# An antibody Fv against a Chromobacterium VCBS domain-containing protein

## The starting design and how it sat

The target was a VCBS domain-containing protein from Chromobacterium, possibly a single domain of it, and the binder was an antibody Fv. All structures and outcomes here were computed, with no measured affinities behind them.

Target: AKDGTAHDITVVVNGVNDAATFSGNDAGAVTEDLNVSAANTLDYSGKLNVADADQGQASFDTTRVDNKTNNLGSITIDADGNWHYSVDNAKVQYLGQGDTRTEVFTVYAKDGTAHDITVVVNGVND

Starting design: VH: QVQLQESGPGLVAPSQSLSITCTVSGFSLTNEFVNWVRQPPGKGLEWLGMILTNGITEYNSALKSRLSISKDNSKSQVFLKMNSLHTDDTARYYCARSDSKGMDYWGQGTTLTVSS VL: DIVLTQSPASLSASVGETVTITCRASGNILNNLAWYQQKQGKSPQLLVYYASNLADGVPSRFSGSGSGTQYSLKINSLQPDDFGSYYCQHDFNLPHTFGGGTKLEIK

Predicted complex (target, then binder):
Amino acid sequence: AKDGTAHDITVVVNGVNDAATFSGNDAGAVTEDLNVSAANTLDYSGKLNVADADQGQASFDTTRVDNKTNNLGSITIDADGNWHYSVDNAKVQYLGQGDTRTEVFTVYAKDGTAHDITVVVNGVND
Amino acid sequence: QVQLQESGPGLVAPSQSLSITCTVSGFSLTNEFVNWVRQPPGKGLEWLGMILTNGITEYNSALKSRLSISKDNSKSQVFLKMNSLHTDDTARYYCARSDSKGMDYWGQGTTLTVSS
Amino acid sequence: DIVLTQSPASLSASVGETVTITCRASGNILNNLAWYQQKQGKSPQLLVYYASNLADGVPSRFSGSGSGTQYSLKINSLQPDDFGSYYCQHDFNLPHTFGGGTKLEIK
Repeated sequence: AKDGTAHDITVVVNGVNDAATFSGNDAGAVTEDLNVSAANTLDYSGKLNVADADQGQASFDTTRVDNKTNNLGSITIDADGNWHYSVDNAKVQYLGQGDTRTEVFTVYAKDGTAHDITVVVNGVND
Repeated sequence: QVQLQESGPGLVAPSQSLSITCTVSGFSLTNEFVNWVRQPPGKGLEWLGMILTNGITEYNSALKSRLSISKDNSKSQVFLKMNSLHTDDTARYYCARSDSKGMDYWGQGTTLTVSS
Repeated sequence: DIVLTQSPASLSASVGETVTITCRASGNILNNLAWYQQKQGKSPQLLVYYASNLADGVPSRFSGSGSGTQYSLKINSLQPDDFGSYYCQHDFNLPHTFGGGTKLEIK
């Protein structure tokens, strides 16, 4: 039925629809009393990649990390997405063998798009 | 306005499977966790498990072998599946949003009766 | 699994009284404890998180306290609307168990 009637439906996409996307490593694990640093910390390093269809914003906001859970440890992230988790081994001594605790952090691309990093803390017998 | 609403079958025979859907609005499943909690008639609350923003699931160890939690972020839906139902699984089932401040928004719950 | 033991299991009190409900954890949960109120026939509502922080909209007559393995919820100047059940829950490690509950009856 081609009669000049407007059967085209223009999909009007309003607002920003080019949010950053993420790949790479967004998860880690540490184990109480294993690979303890000289500063008595448990540490894990990973790399999260960010891609952005818009030019110039494919990097991370290094100043913004939010605690999505009540975390015992902390995370830093650089602009390239290299992240580092650290927790005081003394703070995790309350986990028994087979116990786990999940620590979640929110990191942000420069465009404000959020992504969570998850670190599992494994306990051992003390 | 944050809302969660559970939808389930109501009555199921023993040995069958339960499937309950939690439909959420007012927040994104990529930004908050969702928990499942049940309450047998006249009894207390039992945490069943949760699904994290990235899709990782965590379960109550006593029920882990029978539970499956999944979600569809684009449909704003979280799913609870429980296999091999017993009459002891009769309860009101809730979904609840959480983050570091605990479970701040709950659905009204849906009742499951397991009876032949 | 960490077990949370609430006491008392039930209590009755008059409007205007002050009551305290306790929650004892079987291991140190480092203040990872929340309190919930459930009125008859309703969904639970968050009262307190991280042991002592009041959730939004909760009246200041509610307060949480404690550390380590011992935690309390205090309700000052009971109101008729405070009738119902109270539950503690921890999220320190898996699983995130609830206490057995405390039923508060107001006369």

Residues are numbered sequentially along each chain, without an antibody numbering scheme. VH CDR-H1 and CDR-H3 met the target loop at Lys68, Thr69 and Asn70, while CDR-H2 reached the strand residues Thr102, Asp116 and Thr118. VL lay against target loop residues Asn70, Leu72, Tyr94 and Leu95, and CDR-L3 ran along the strand from Asp99 to Arg101.

## CDR-L3, CDR-L1 and CDR-H2

Mutating VL phenylalanine 92 to isoleucine, in CDR-L3, seemed to hurt predicted binding. The phenyl ring had packed on target Tyr94, Leu95 and Arg101. Isoleucine kept the Tyr94 packing and the backbone hydrogen bond to Arg101, and added one to Tyr94, but lost the other packing. VL Asn28 also left target Tyr94. A shorter, branched side chain probably could not span this patch.

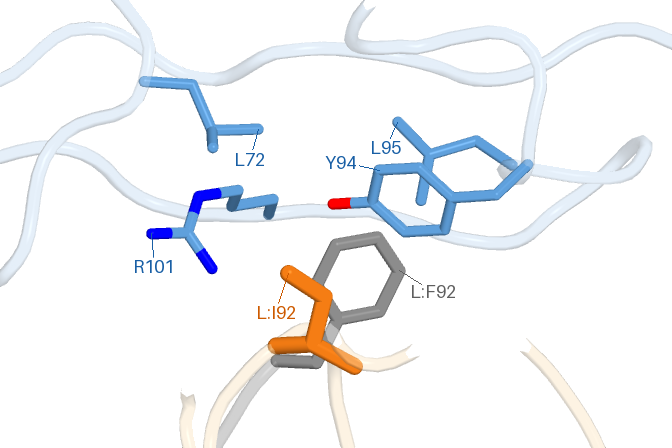
VL phenylalanine 92 to isoleucine beside target Leu72, Tyr94, Leu95 and Arg101, with the old side chain gray, the new one orange and the target blue. Here and below, any dashes link polar atoms that lie close in one sampled model; a bond that most other predictions lack is treated as absent in the text.

For the variant combining VH asparagine 54 to lysine, VL leucine 30 to methionine and VL asparagine 93 to arginine, modelled binding was far worse. VH Lys54, in CDR-H2, traded a hydrogen bond to target Thr118 for a salt bridge with Asp26. VL Met30, in CDR-L1, held target Leu72 but lost Tyr94, and VL Arg93 packed on that tyrosine instead of hydrogen bonding to target Asp99. VH Leu52 gained target Thr102, but VL Asn28 lost Tyr94 and VL Phe92 lost its packing on Leu95 and Arg101. Disturbed VL packing may explain the drop, though no one mutation could be blamed.

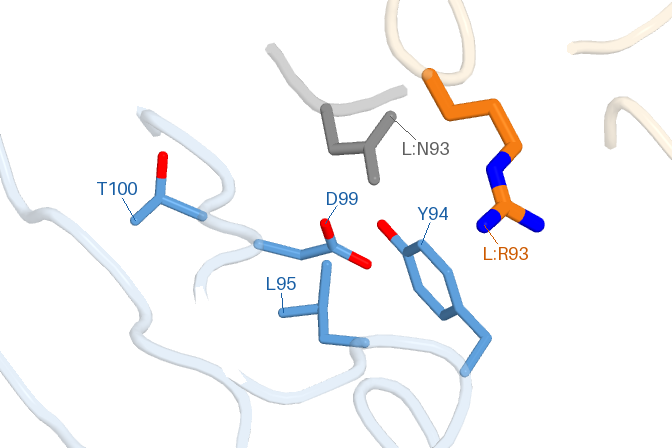
VL asparagine 93 to arginine, with target Tyr94, Leu95, Asp99 and Thr100.

Against the working design, VL leucine 30 to glycine, phenylalanine 92 to glycine and asparagine 93 to aspartate together lost heavily on predicted binding. The variant could not be placed reliably on the target. The glycines removed side chains that had covered target Leu72, Tyr94 and Leu95, and the aspartate put a negative charge where asparagine had bonded to target Asp99. Any of these could have contributed.

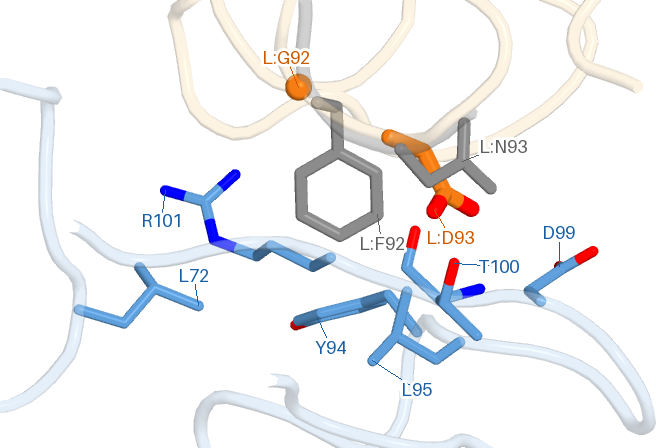
VL phenylalanine 92 to glycine and asparagine 93 to aspartate, laid onto the earlier pose, with target Leu72, Tyr94, Leu95, Asp99, Thr100 and Arg101.

Once VL leucine 30 to methionine was introduced alone, the Fv was predicted to be neither a tighter nor a weaker binder. Methionine packed on target Leu72 and Tyr94 as leucine had, so it was unlikely to have caused the earlier combination's drop by itself. Leucine stayed.

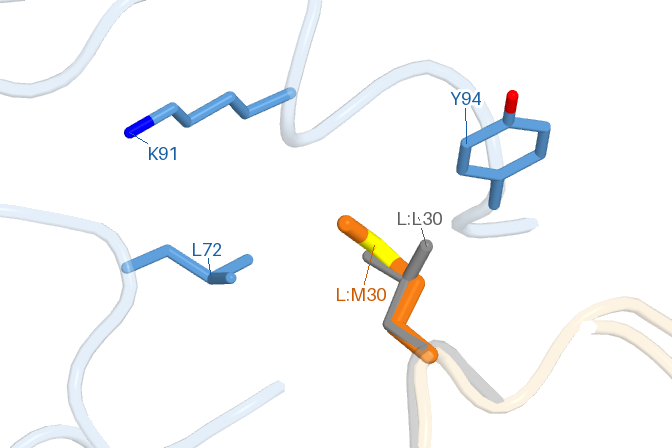
VL leucine 30 to methionine, with target Leu72, Lys91 and Tyr94.

## CDR-H1 and CDR-H2 near target Lys68 and Asp116

When VH asparagine 31 was changed to aspartate, in CDR-H1, computed affinity held. Either residue made a backbone hydrogen bond to target Lys68, and the new charge formed no salt bridge. The mutation was not kept.

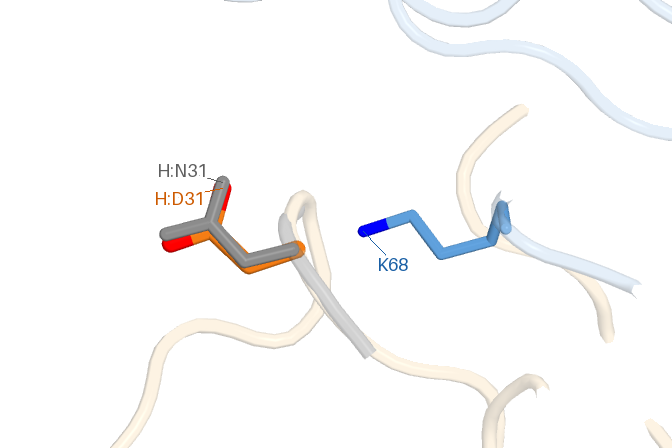
VH asparagine 31 to aspartate, with target Lys68.

With VH phenylalanine 33 to tryptophan, the modelled association deteriorated sharply. Phenylalanine had packed on target Lys68, Thr69 and Val104, whereas the variant had no dependable binding geometry. The larger indole may not have fitted between loop and strand.

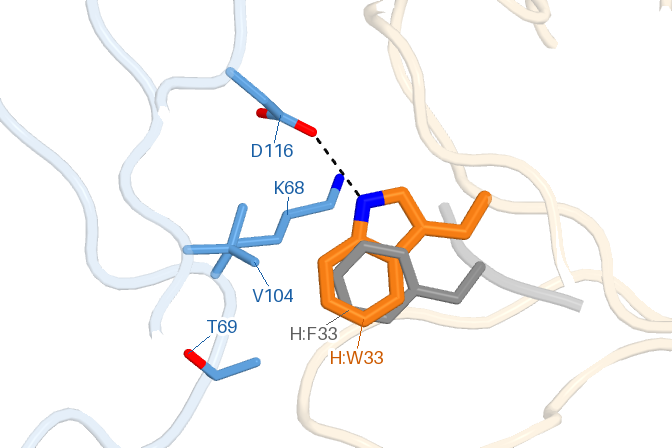
VH phenylalanine 33 to tryptophan, with target Lys68, Thr69, Val104 and Asp116.

VH threonine 53 to asparagine, in CDR-H2, seemed to hurt predicted binding badly. Asparagine still hydrogen bonded to target Asp116, but the Fv shifted. Across the interface, VL Phe92 lost its packing on target Arg101 and VL Leu94 lost its backbone pairing with target Thr100. Accommodating the longer side chain may have pulled CDR-L3 out of position.

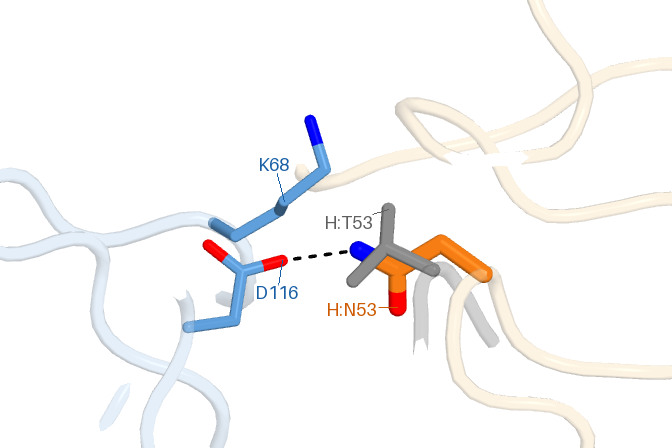
VH threonine 53 to asparagine, with target Lys68 and Asp116.

For the VH asparagine 31 to arginine variant, the interface was predicted to bind better. Arginine kept the backbone bond to target Lys68 and reached the strands, hydrogen bonding to Thr106, packing on Ala114 and forming a salt bridge with Asp116. Its charge lay close to Lys68, but a new salt bridge from VH Glu32 to that lysine plausibly offset the repulsion. This became the working design.

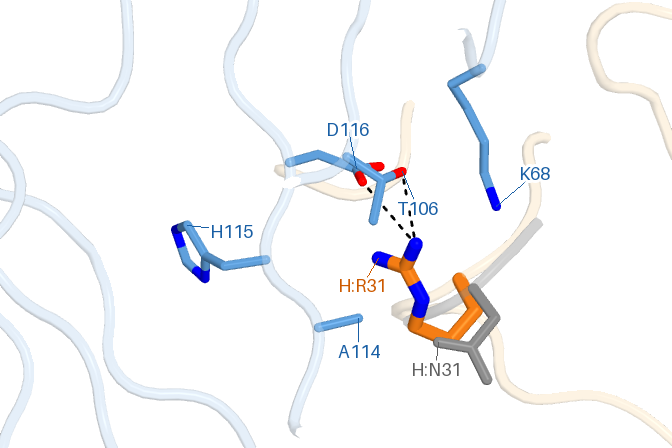
VH asparagine 31 to arginine, with target Lys68, Thr106, Ala114, His115 and Asp116.

## CDR-L1 and CDR-L3 near target Tyr94 and Thr102

Against the working design, VL asparagine 28 to arginine likely tied on predicted binding. Both residues simply packed on target Tyr94, and the added charge found no partner. Asparagine was retained.

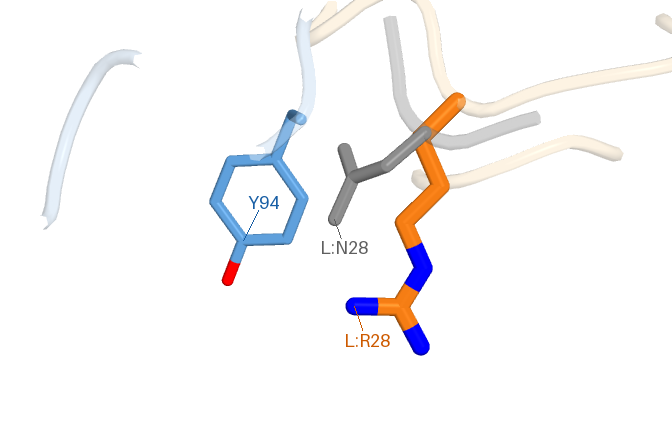
VL asparagine 28 to arginine, with target Tyr94.

Once VL leucine 94 to tyrosine was introduced, the Fv became a tighter binder in the model. Leucine had offered only backbone pairing with target Thr100. Tyrosine preserved that, packed on target Arg101 and Thr102, and hydrogen bonded to Thr102. VH Glu58 lost its own bond to that threonine, while VH Leu52 gained packing on it. A ring with a polar tip apparently suited this strand, and the mutation was carried forward.

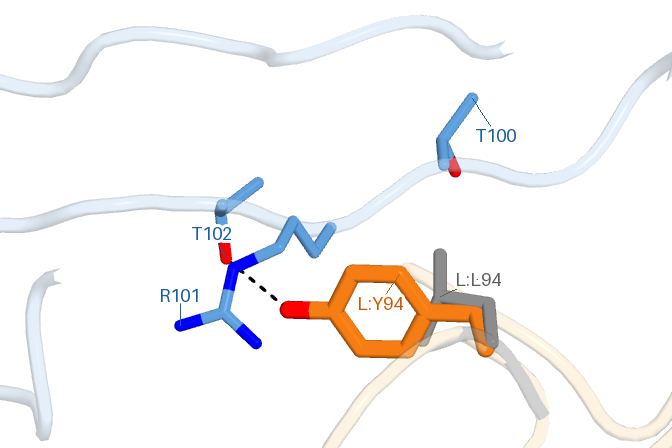
VL leucine 94 to tyrosine, with target Thr100, Arg101 and Thr102.

## Around the target loop from Lys68 to Asn70

When VH serine 100 to lysine, VL asparagine 32 to aspartate and VL asparagine 93 to isoleucine went in together, predicted affinity rose. VH Lys100, in CDR-H3, repeated serine's contacts: backbone bonds with target Lys68 and Asn70, and packing on Thr69. VL Asn32 had only grazed target Asn70 and Arg101, whereas aspartate hydrogen bonded to the former and made a salt bridge with the latter. VL Ile93 gave up the hydrogen bond to target Asp99, kept packing on Leu95 and added packing on Asp99 and Thr100. The new VL contacts offered a plausible explanation, but no mutation was tested alone. All three entered the working design.

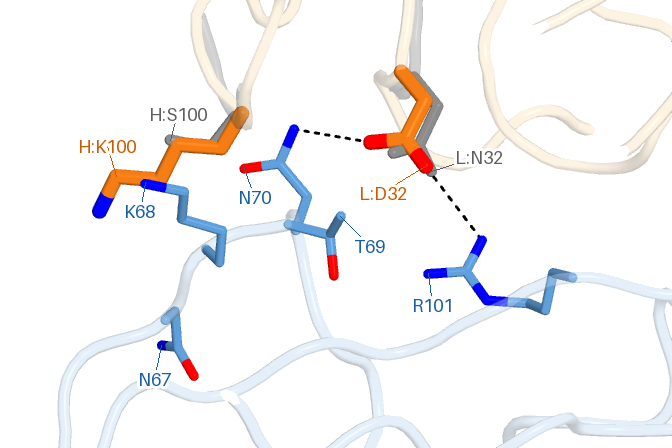
VH serine 100 to lysine and VL asparagine 32 to aspartate, with target Asn67, Lys68, Thr69, Asn70 and Arg101.

With VL tyrosine 50 to leucine, in CDR-L2, the computed association seemed to hold. Leucine packed on target Asn70 as tyrosine had. VL Asp32 gained packing there, while VH Lys100 lost its backbone bond to the same residue. The ring appeared dispensable, but with no clear gain, tyrosine stayed.

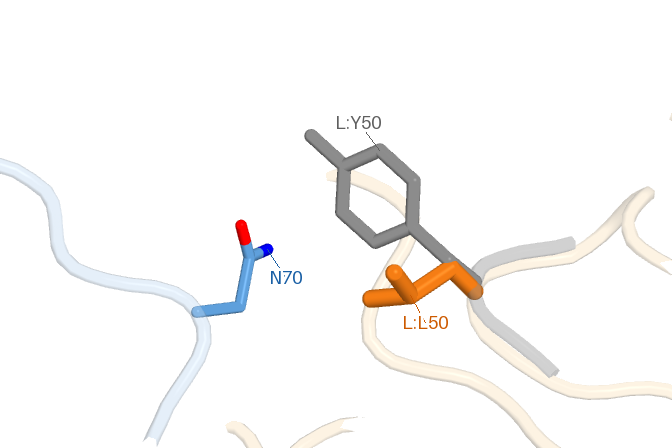
VL tyrosine 50 to leucine, with target Asn70.

Combining VH arginine 31 to aspartate, VH phenylalanine 33 to glutamate and VL phenylalanine 92 to isoleucine seemed to hurt predicted binding severely. No trustworthy complex emerged. The variant removed the arginine that had paired with target Asp116, put a charge at the packing site by target Val104, and repeated a VL mutation already unfavorable alone. Their shares could not be separated.

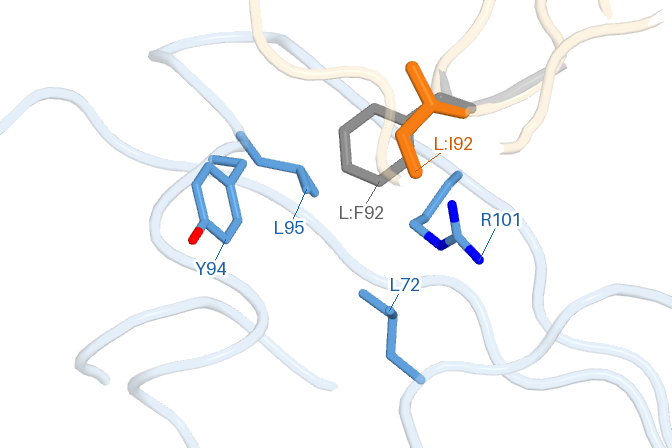
VL phenylalanine 92 to isoleucine, laid onto the earlier pose, with target Leu72, Tyr94, Leu95 and Arg101.

For the VH phenylalanine 33 to threonine variant, modelled binding was worse. Threonine made no lasting contact where the ring had met target Lys68, Thr69 and Val104, and VH Asp99 lost its packing on Lys68. Taken with the tryptophan result, this suggested a site closely matched to phenylalanine's size.

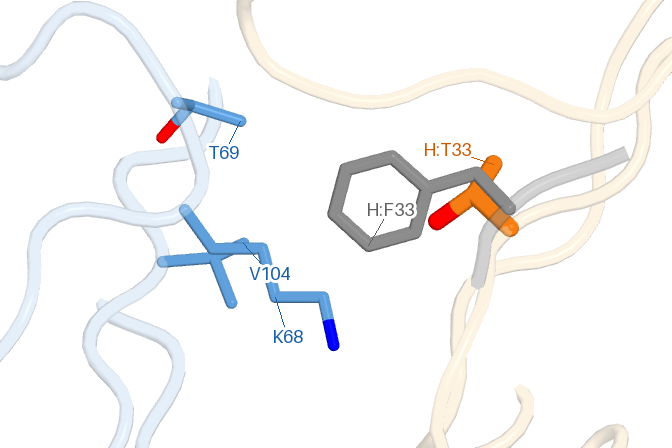
VH phenylalanine 33 to threonine, with target Lys68, Thr69 and Val104.

## What this target wants from a binder

The best design carried VH Arg31 and Lys100 with VL Asp32, Ile93 and Tyr94. It was predicted to bind far better than the start, with a confidently modelled interface.

Final design: VH: QVQLQESGPGLVAPSQSLSITCTVSGFSLTREFVNWVRQPPGKGLEWLGMILTNGITEYNSALKSRLSISKDNSKSQVFLKMNSLHTDDTARYYCARSDKKGMDYWGQGTTLTVSS VL: DIVLTQSPASLSASVGETVTITCRASGNILNDLAWYQQKQGKSPQLLVYYASNLADGVPSRFSGSGSGTQYSLKINSLQPDDFGSYYCQHDFIYPHTFGGGTKLEIK

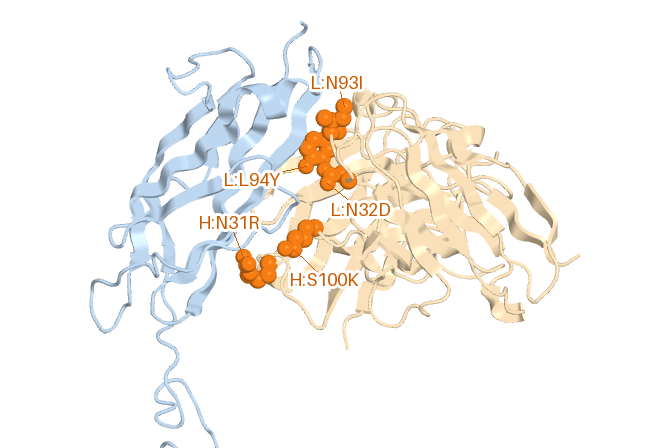
The final complex, with the target pale blue, the Fv pale orange and side chains differing from the start as orange spheres.

On VH, the predictions favored a long, positive side chain at 31 to reach target Asp116, with Glu32 beside target Lys68. They favored phenylalanine at 33 against target Lys68, Thr69 and Val104, compact threonine at 53, and preserved backbone pairing between 100 and target Lys68.

On VL, they favored phenylalanine at 92 across target Tyr94, Leu95 and Arg101, and tyrosine at 94 along target Arg101 and Thr102. An acid at VL 32 and isoleucine at VL 93 were supported only as a set with VH Lys100. VL 28, 30 and 50 tolerated single substitutions that kept their packing.

The predictions argued against enlarging or shrinking VH Phe33, lengthening VH Thr53 to asparagine, and trimming VL Phe92. New charges looked useful where they reached a partner and left the surrounding packing intact.